The starting design is a 124-residue nanobody that sits against a helix and an N-terminal strand of its target, a RelE/ParE family toxin from a type II toxin-antitoxin system of Dysgonomonas.

Target: MKVVYHRNVAEYLNELVDILYDKEYFGFKEFAYDYVDWIFEQIELSIHRKVKKQAPRHFEKYSQGLSYVVYKRNSNTSWYVFFLKQEDTYLIFYIGNNHNCAQYF

Starting design: QVKLEESGGGLVQAGGSLRLSCAASERSSKLKKQAWFRQAPGAEREFVAVIRYKRGRTYYADSVKGRFTISRDNAKVTVYLQMNNLKREDTAVYFCAVFERITDGGVLAVKMYWGQGTQVTVSS

Modelled complex:
Amino acid sequence: MKVVYHRNVAEYLNELVDILYDKEYFGFKEFAYDYVDWIFEQIELSIHRKVKKQAPRHFEKYSQGLSYVVYKRNSNTSWYVFFLKQEDTYLIFYIGNNHNCAQYF
Amino acid sequence: QVKLEESGGGLVQAGGSLRLSCAASERSSKLKKQAWFRQAPGAEREFVAVIRYKRGRTYYADSVKGRFTISRDNAKVTVYLQMNNLKREDTAVYFCAVFERITDGGVLAVKMYWGQGTQVTVSS
């Protein structure tokens, strides 16, 4: 199995570390890295066994025929991961949380 | 290619303990994390435990937390799963997995390698 992140997704996840760090207390960079690591782990450890759902039409701007999965972080935050599966490879085209994504479902 | 060799499975009574081992064929500078998964009959393969390479941080599925411990040797070529207070629902084939980071042309990719699995059977 192989997971490939679109350039924009990889860039977003790198930027997310800095965004989370700016919102966190002292020692925070390590916490921000741990949060982003959790996102990577959810995808890499479980995407192959998640029930796939067809992405809403709104997300076709990132690619045609996307599937999605949802990872609950806590009671208020869920992460939506949009991808194509090609053989044994998962191509990740977009990632957003429920505040970015839920209105289109 | 990293090759994984699992050992330590077997038959054990409920409440007993087993220690699984997973030896990698080589040390990898691209190593991101090492994990254990399991698959019970008629079920999907599920996550059990992971250890991150750089900081050695661990994470466990809720069903095994407090009973199972993932660890690795100083050479970081062998990963272990210590399983204590085993229950019938722990009966499964246990798979070792290794995750490598691959960067090709500025694209981030992660490749996972599986072991062949080792059977754990908890009786009574």
């Amino acid at each position: 199995m192989k997971v490939v992140y679109h350039r924009n997704v990889a860039e977003y996840l790198n930027e997310l570390v800095d965004i989370l760090y700016d919102k966190e207390y002292f020692g925070f960079k390590e916490f921000a890295y741990d949060y982003v690591d959790w996102i990577f782990e959810q995808i890499e450890l479980s995407i192959h066994r998640k029930v796939k759902k067809q992405a809403p039409r709104h997300f076709e701007k990132y690619s045609q025929g996307l599937s999605y999965v949802v990872y609950k972080r806590n009671s208020n935050t869920s992460w939506y991961v949009f991808f194509l599966k090609q053989e044994d490879t998962y191509l990740i085209f977009y990632i957003g949380n429920n505040h970015n994504c839920a209105q289109y479902f | 290619q990293v090759k994984l060799e699992e050992s330590g499975g077997g038959l054990v009574q409920a409440g007993g303990s087993l220690r699984l081992s997973c030896a990698a064929s080589e040390r990898s500078s691209k190593l991101k994390k090492q994990a254990w998964f399991r698959q019970a009959p008629g079920a999907e393969r599920e996550f059990v435990a992971v250890i991150r390479y750089k900081r050695g941080r661990t994470y466990y599925a809720d069903s095994v937390k407090g009973r199972f411990t993932i660890s690795r040797d100083n050479a970081k070529v062998t990963v272990y799963l210590q399983m204590n207070n085993l229950k019938r629902e722990d009966t499964a084939v246990y798979f070792c997995a290794v995750f490598e980071r691959i960067t090709d042309g500025g694209v981030l990719a992660v490749k996972m390698y599986w072991g062949q699995g080792t059977q754990v059977t908890v009786s009574s």

Numbering runs sequentially along each chain rather than following an antibody scheme. The binder's CDR3 pairs backbone to backbone with target M1, V3 and Y5. Basic side chains in CDR1 and CDR2 meet target D34, D37, E41 and E44 along the helix, while binder F37, F47, V50 and F99 gather around target L45.

All structures and outcomes here are computed predictions, not laboratory measurements. Each variant is built on and compared with the baseline, the best design so far. Residues belong to the binder unless marked as the target's.

## Variant 1: R57K+V107I+L108I

R57 forms a salt bridge with target D34, and V107 grazes target V4 and Y5. L108 pairs with the backbone of target Y5 and rests against target Y5 and F40. Is R57K+V107I+L108I predicted to bind more strongly?

Prediction: Yes, and it becomes the baseline. K57 keeps the bridge and also leans on target D34, I107 reaches target R7, and I108 adds target A10. Elsewhere, R101 meets target F40 and A109 eases off target V4. Closer packing may explain the gain, though no substitution can be credited alone.

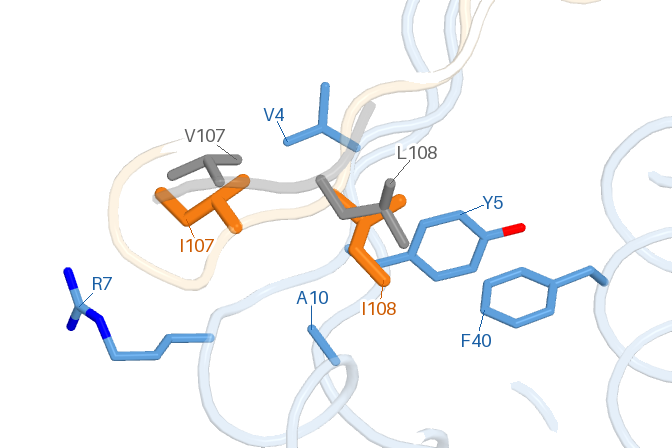
L108I and V107I near target V4, Y5, R7, A10 and F40, with old side chains gray, new ones orange and target residues blue. In every panel, a dashed line is a polar contact in that particular model; the discussion ignores those that don't recur across predictions.

## Variant 2: G105R+G106K

In CDR3, the backbone of G105 hydrogen-bonds to target R7, and G106 brushes target R7 and A10. Should we worry that G105R+G106K might harm binding?

Prediction: Yes, binding is expected to worsen, so the baseline stays. R105 loses the hydrogen bond, and K106 makes only glancing contacts. Positive charge near target R7 may be unfavorable, or the loop may need glycine's flexibility.

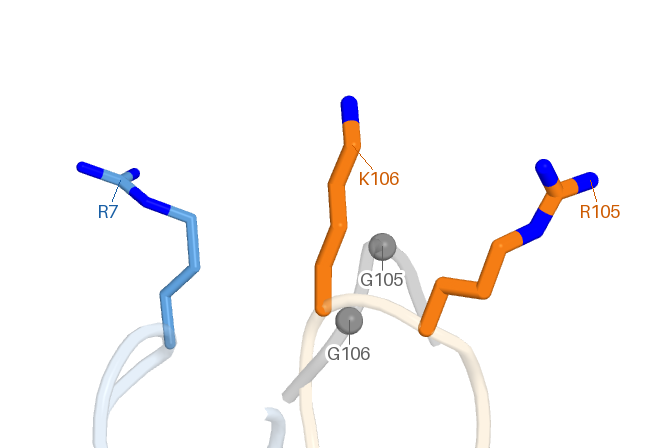
G105R and G106K beside target R7.

## Variant 3: G105E

G105 still offers its backbone to target R7. Does G105E bind more tightly than the baseline?

Prediction: Yes, it is modelled as tighter and is carried forward. E105 keeps the backbone hydrogen bond, so glycine is not essential here. No new contact explains the gain, although a negative charge plausibly suits the nearby arginine.

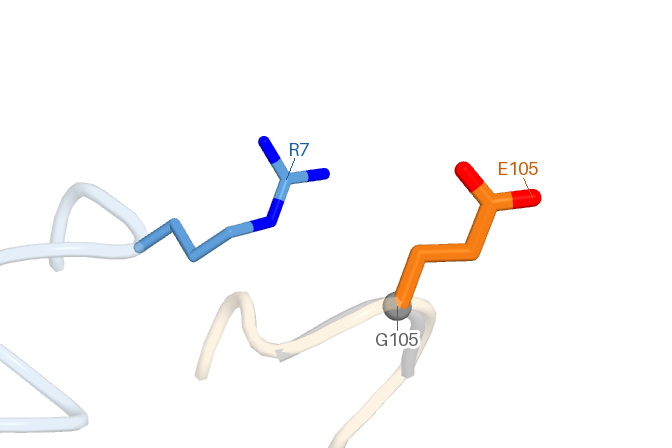
G105E beside target R7.

## Variant 4: K33R+K111Y

K33 in CDR1 lies against target E41 and forms a salt bridge with target E44. K111 in CDR3 skims target M1 and K2. What happens to binding with K33R+K111Y?

Prediction: It is roughly unchanged, and the baseline stays. R33 bridges to target D37, E41 and E44, and Y111 packs against and hydrogen-bonds to target K2. However, framework R45 and E46 lose contact with target H48 and R49, which may cancel those gains.

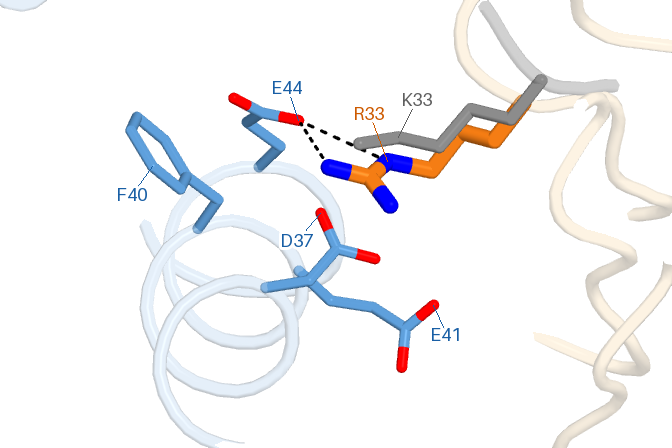
K33R with target D37, F40, E41 and E44.

## Variant 5: V50S+V110H

V50 in CDR2 touches target L45. V110 in CDR3 pairs with the backbone of target V3 and rests on target E44. Is V50S+V110H better, worse or a tie?

Prediction: Far worse, and it is dropped. The binder cannot be placed reliably, so its new contacts are unknown. Serine may strip hydrophobic cover from target L45, and histidine may fit poorly where a compact, strand-favoring valine sits. Either could be responsible.

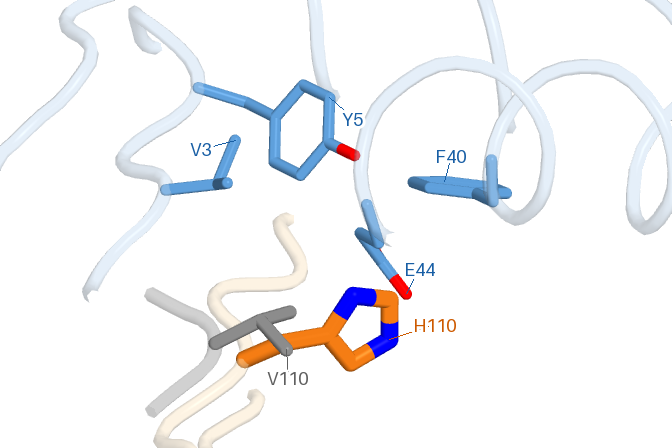
V110H, laid onto the earlier design's pose, with target V3, Y5, F40 and E44.

## Variant 6: K33R+K54S+G106E

K33 contacts target E41 and E44, K54 in CDR2 has no consistent partner, and G106 lightly touches target R7 and A10. Does K33R+K54S+G106E bind more tightly or more loosely than the baseline?

Prediction: Much more loosely, so it is set aside. R33 bridges to target D37, E41 and E44, S54 stays free, and E106 only grazes target R7. K32 gains a bridge to target E44, while the framework releases target H48 and R49. Since K33R also appears in a tie, suspicion falls on K54S or G106E, but the contacts do not explain so large a drop.

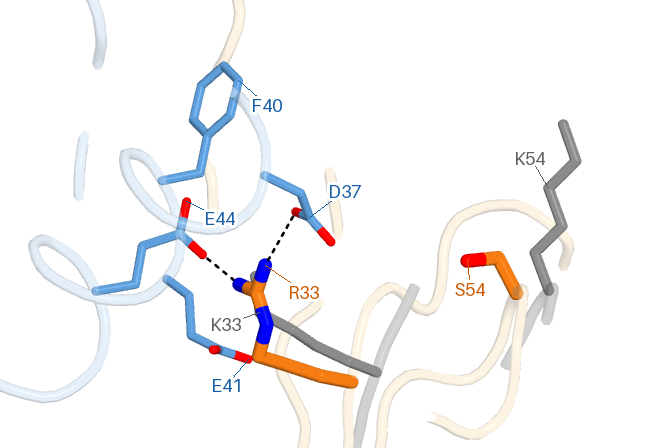
K33R and K54S with target D37, F40, E41 and E44.

## Variant 7: K30Y

K30 in CDR1 makes no lasting contact with the target. Is K30Y predicted to bind more strongly?

Prediction: No, it appears weaker, and K30 stays. Y30 finds no partner either, and E46 stops packing against target R49. The cause is unclear, though removing a positive charge could reduce longer-range attraction to the acidic helix.

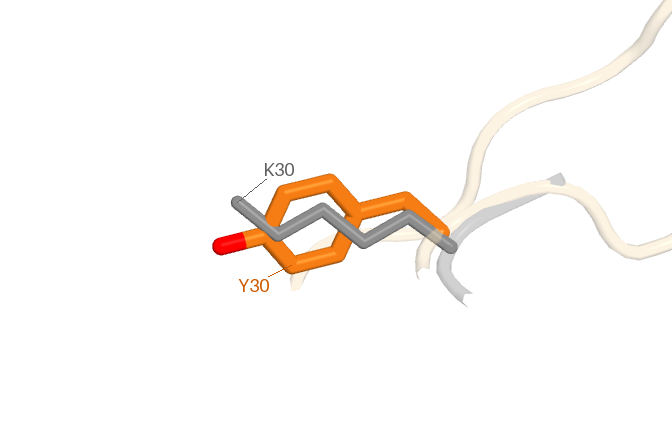
K30Y, with no target residue close enough to draw.

## Variant 8: E105D+I107S

Both positions meet target R7, E105 through a backbone hydrogen bond and I107 through packing. Is there reason to worry about E105D+I107S?

Prediction: Yes, binding is expected to weaken, and neither substitution is kept. D105 trades the hydrogen bond for a salt bridge with target R7, while S107 makes only faint contacts. R52 gains packing against target E41, but the framework loses target H48 and R49. The new bridge apparently fails to make up for the losses.

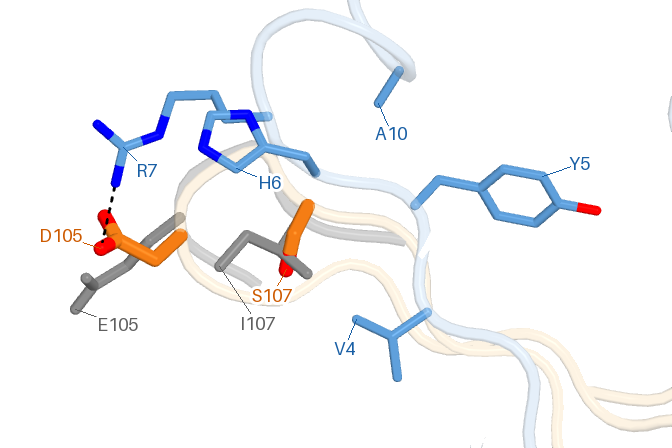
E105D and I107S near target V4, Y5, H6, R7 and A10.

## Variant 9: R52K+R101G

R52 in CDR2 forms salt bridges with target D34, D37 and E41, and R101 in CDR3 lies against target F40. Does R52K+R101G bind more tightly than the baseline?

Prediction: No, computed binding is weaker, so both arginines stay. K52 reaches target D37 and E41 but not D34, and G101 loses target F40. Other contacts shift both ways, with CDR1 gaining salt bridges and R55 losing its bridge to target D34. Arginine's reach probably matters at one or both positions.

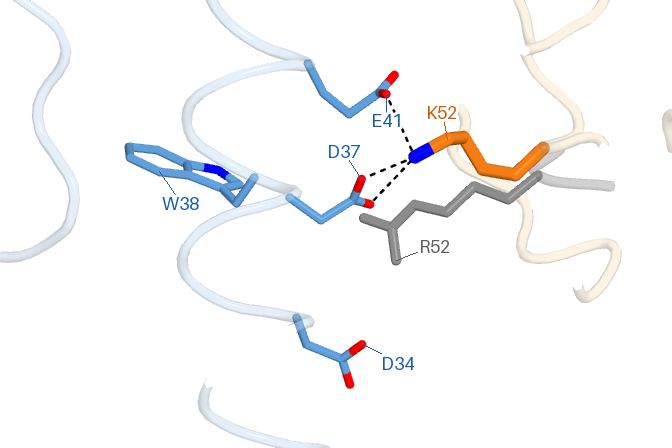
R52K with target D34, D37, W38 and E41.

## Variant 10: K33H+A109L

K33 rests on target E41 and bridges to target E44, while A109 in CDR3 just reaches target K2, V3 and V4. What does K33H+A109L do to binding?

Prediction: It gets far weaker, and the baseline stands. No dependable bound arrangement emerges. Mostly neutral histidine would be a poor partner for the glutamates, and leucine may fit the paired strands badly, but these effects cannot be separated.

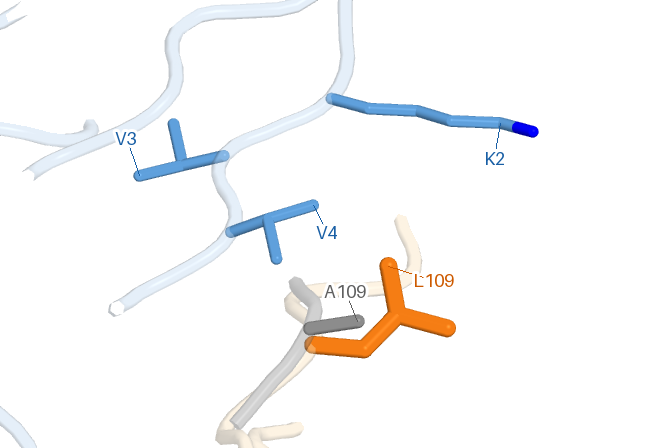
A109L beside target K2, V3 and V4.

## Variant 11: K33R+T103V+K111Y

K33 meets target E41 and E44, T103 in CDR3 has no regular partner, and K111 brushes target M1 and K2. Would you tag K33R+T103V+K111Y as better, worse or a tie?

Prediction: A tie, leaving the baseline in place. R33 bridges to target E41 and E44, Y111 hydrogen-bonds to target K2, and V103 remains unengaged. As in variant 4, lost framework contacts with target H48 and R49 may offset the additions.

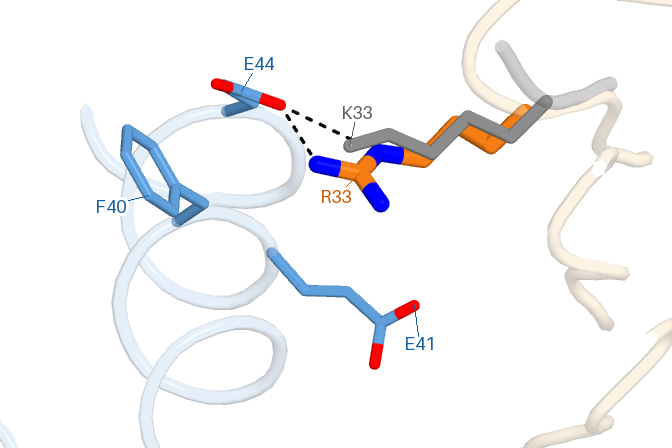
K33R with target F40, E41 and E44.

## Variant 12: Y59L+F99L

Y59 in CDR2 hydrogen-bonds to target Q42, and F99 in CDR3 covers target E44 and L45. Does Y59L+F99L hold the target more tightly or more loosely?

Prediction: More loosely, and it is discarded. L59 loses the hydrogen bond and only grazes target E41, while L99 keeps target E44 but loses L45. K33 gains a bridge to target E41, which seems too little to replace the tyrosine hydroxyl and the aromatic packing.

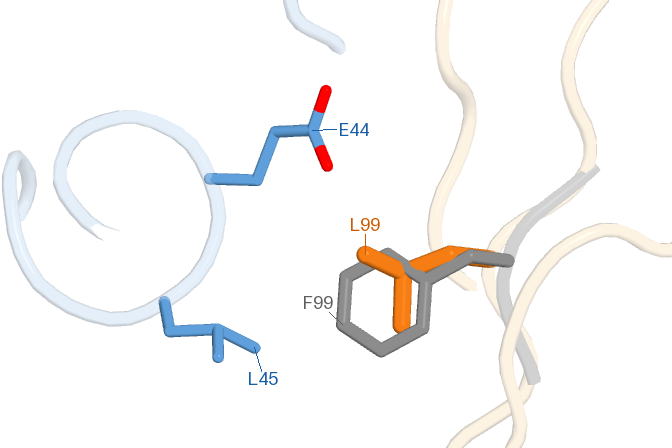
F99L beside target E44 and L45.

## Variant 13: K57R+F99L

K57 bridges to target D34, and F99 sits against target E44 and L45. Is K57R+F99L predicted to bind more strongly?

Prediction: No, it appears weaker and is not kept. Both new residues retain those contacts. R55 loses its bridge to target D34, K33 gains one to target E41, and Y59 meets target W38. The contacts give no clear cause. Both variants containing F99L lose, which suggests the aromatic ring fits better, though neither isolates it.

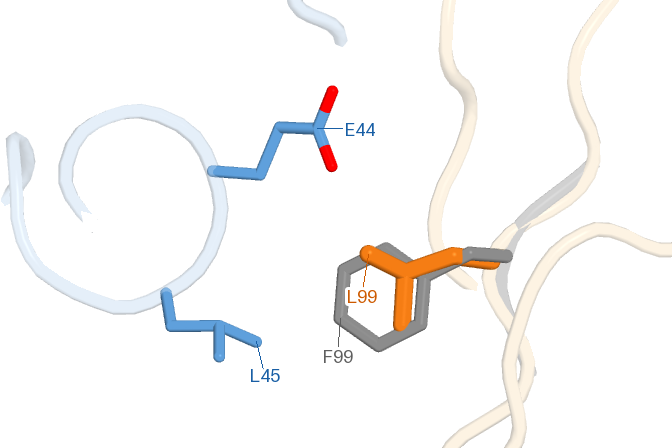
F99L with target E44 and L45.

## Variant 14: A109V+M112I

Along the CDR3 strand, A109 skims target K2, V3 and V4, while M112 packs against target M1 and pairs with its backbone. Should we worry about A109V+M112I?

Prediction: No, it is expected to enhance binding and becomes the baseline. V109 packs against target K2 and V4, I112 preserves the contacts with target M1, and K111 settles onto target K2. Both new residues are beta-branched, which may steady the strand.

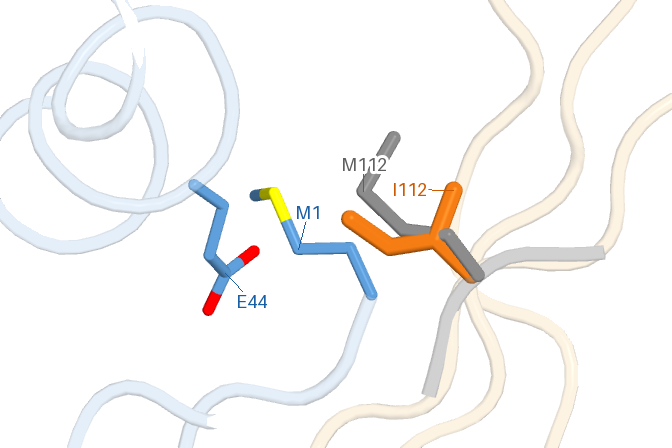
M112I with target M1 and E44.

## Variant 15: R55N+G106E

R55 in CDR2 forms salt bridges with target E30 and D34, and G106 brushes target R7 and A10. Does R55N+G106E bind more tightly than the baseline?

Prediction: No, modelled binding is weaker, and the baseline stays. Neutral N55 loses the bridges. E106 gains a backbone hydrogen bond with target R7 and K57 leans on target D34, but I107 slips off target R7. Lost charge pairing is a likely cost, and replacing G106 may be another.

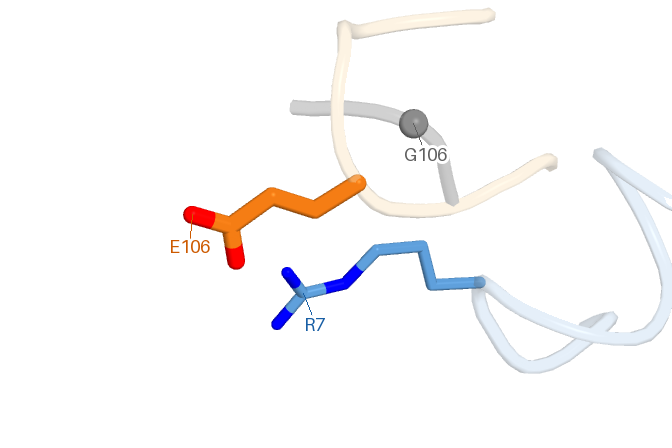
G106E beside target R7.

## Variant 16: L31Y+I107A

L31 in CDR1 has no stable target contact, and I107 rests against target R7. What happens to binding with L31Y+I107A?

Prediction: It improves, and both substitutions are kept. Y31 has no steady partner, and A107 only brushes target V4 through R7. Y59 hydrogen-bonds to target Q42, while E105 loses its bond to target R7. These contacts do not explain the gain, but bulk at position 107 appears dispensable.

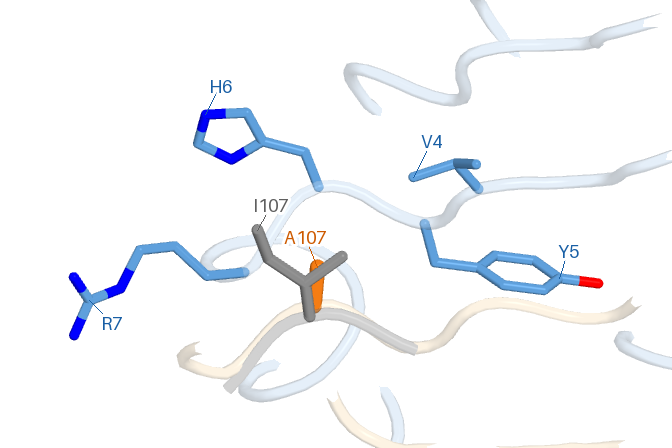
I107A near target V4, Y5, H6 and R7.

## What this target wants

Variant 16 is the best design overall, predicted to bind far better than the start, with a confidently modelled interface. It carries L31Y+R57K+G105E+V107A+L108I+A109V+M112I.

Final design: QVKLEESGGGLVQAGGSLRLSCAASERSSKYKKQAWFRQAPGAEREFVAVIRYKRGKTYYADSVKGRFTISRDNAKVTVYLQMNNLKREDTAVYFCAVFERITDEGAIVVKIYWGQGTQVTVSS

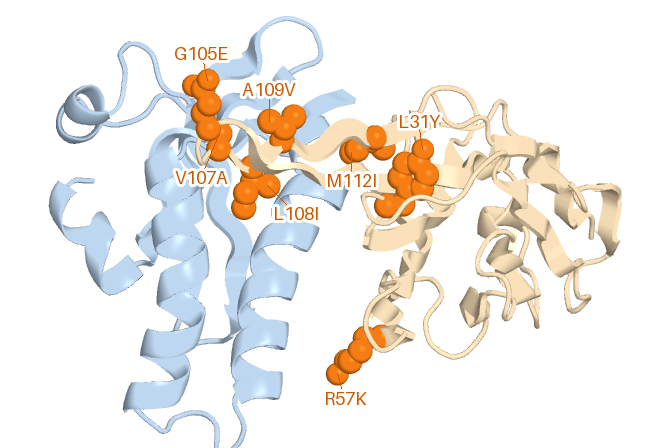
The final complex, with the target pale blue, the binder pale orange and side chains that differ from the start as orange spheres.

The predictions favor a CDR3 strand paired with target M1, V3 and Y5, with beta-branched hydrophobic residues at binder positions 108, 109, 110 and 112. Just before that strand, near target R7, they favor glutamate at 105, the only improvement tested alone.

Along the target's acidic helix, they favor long, positive side chains at binder K33, R52, R55, K57 and R101, although the extra salt bridges of K33R bring no evident gain. Target L45 is best covered by hydrophobic F37, F47, V50 and F99. Y59 supplies a hydrogen bond to target Q42, and framework R45 and E46 extend the interface to target H48 and R49.

The predictions discourage removing positive charge from CDR1 or CDR2, adding it near target R7, shrinking the side chains around target L45, and replacing G106. Leucine at 109 and histidine at 110 also warrant caution. Most of these warnings come from combined substitutions, so the blame on any single position remains an inference.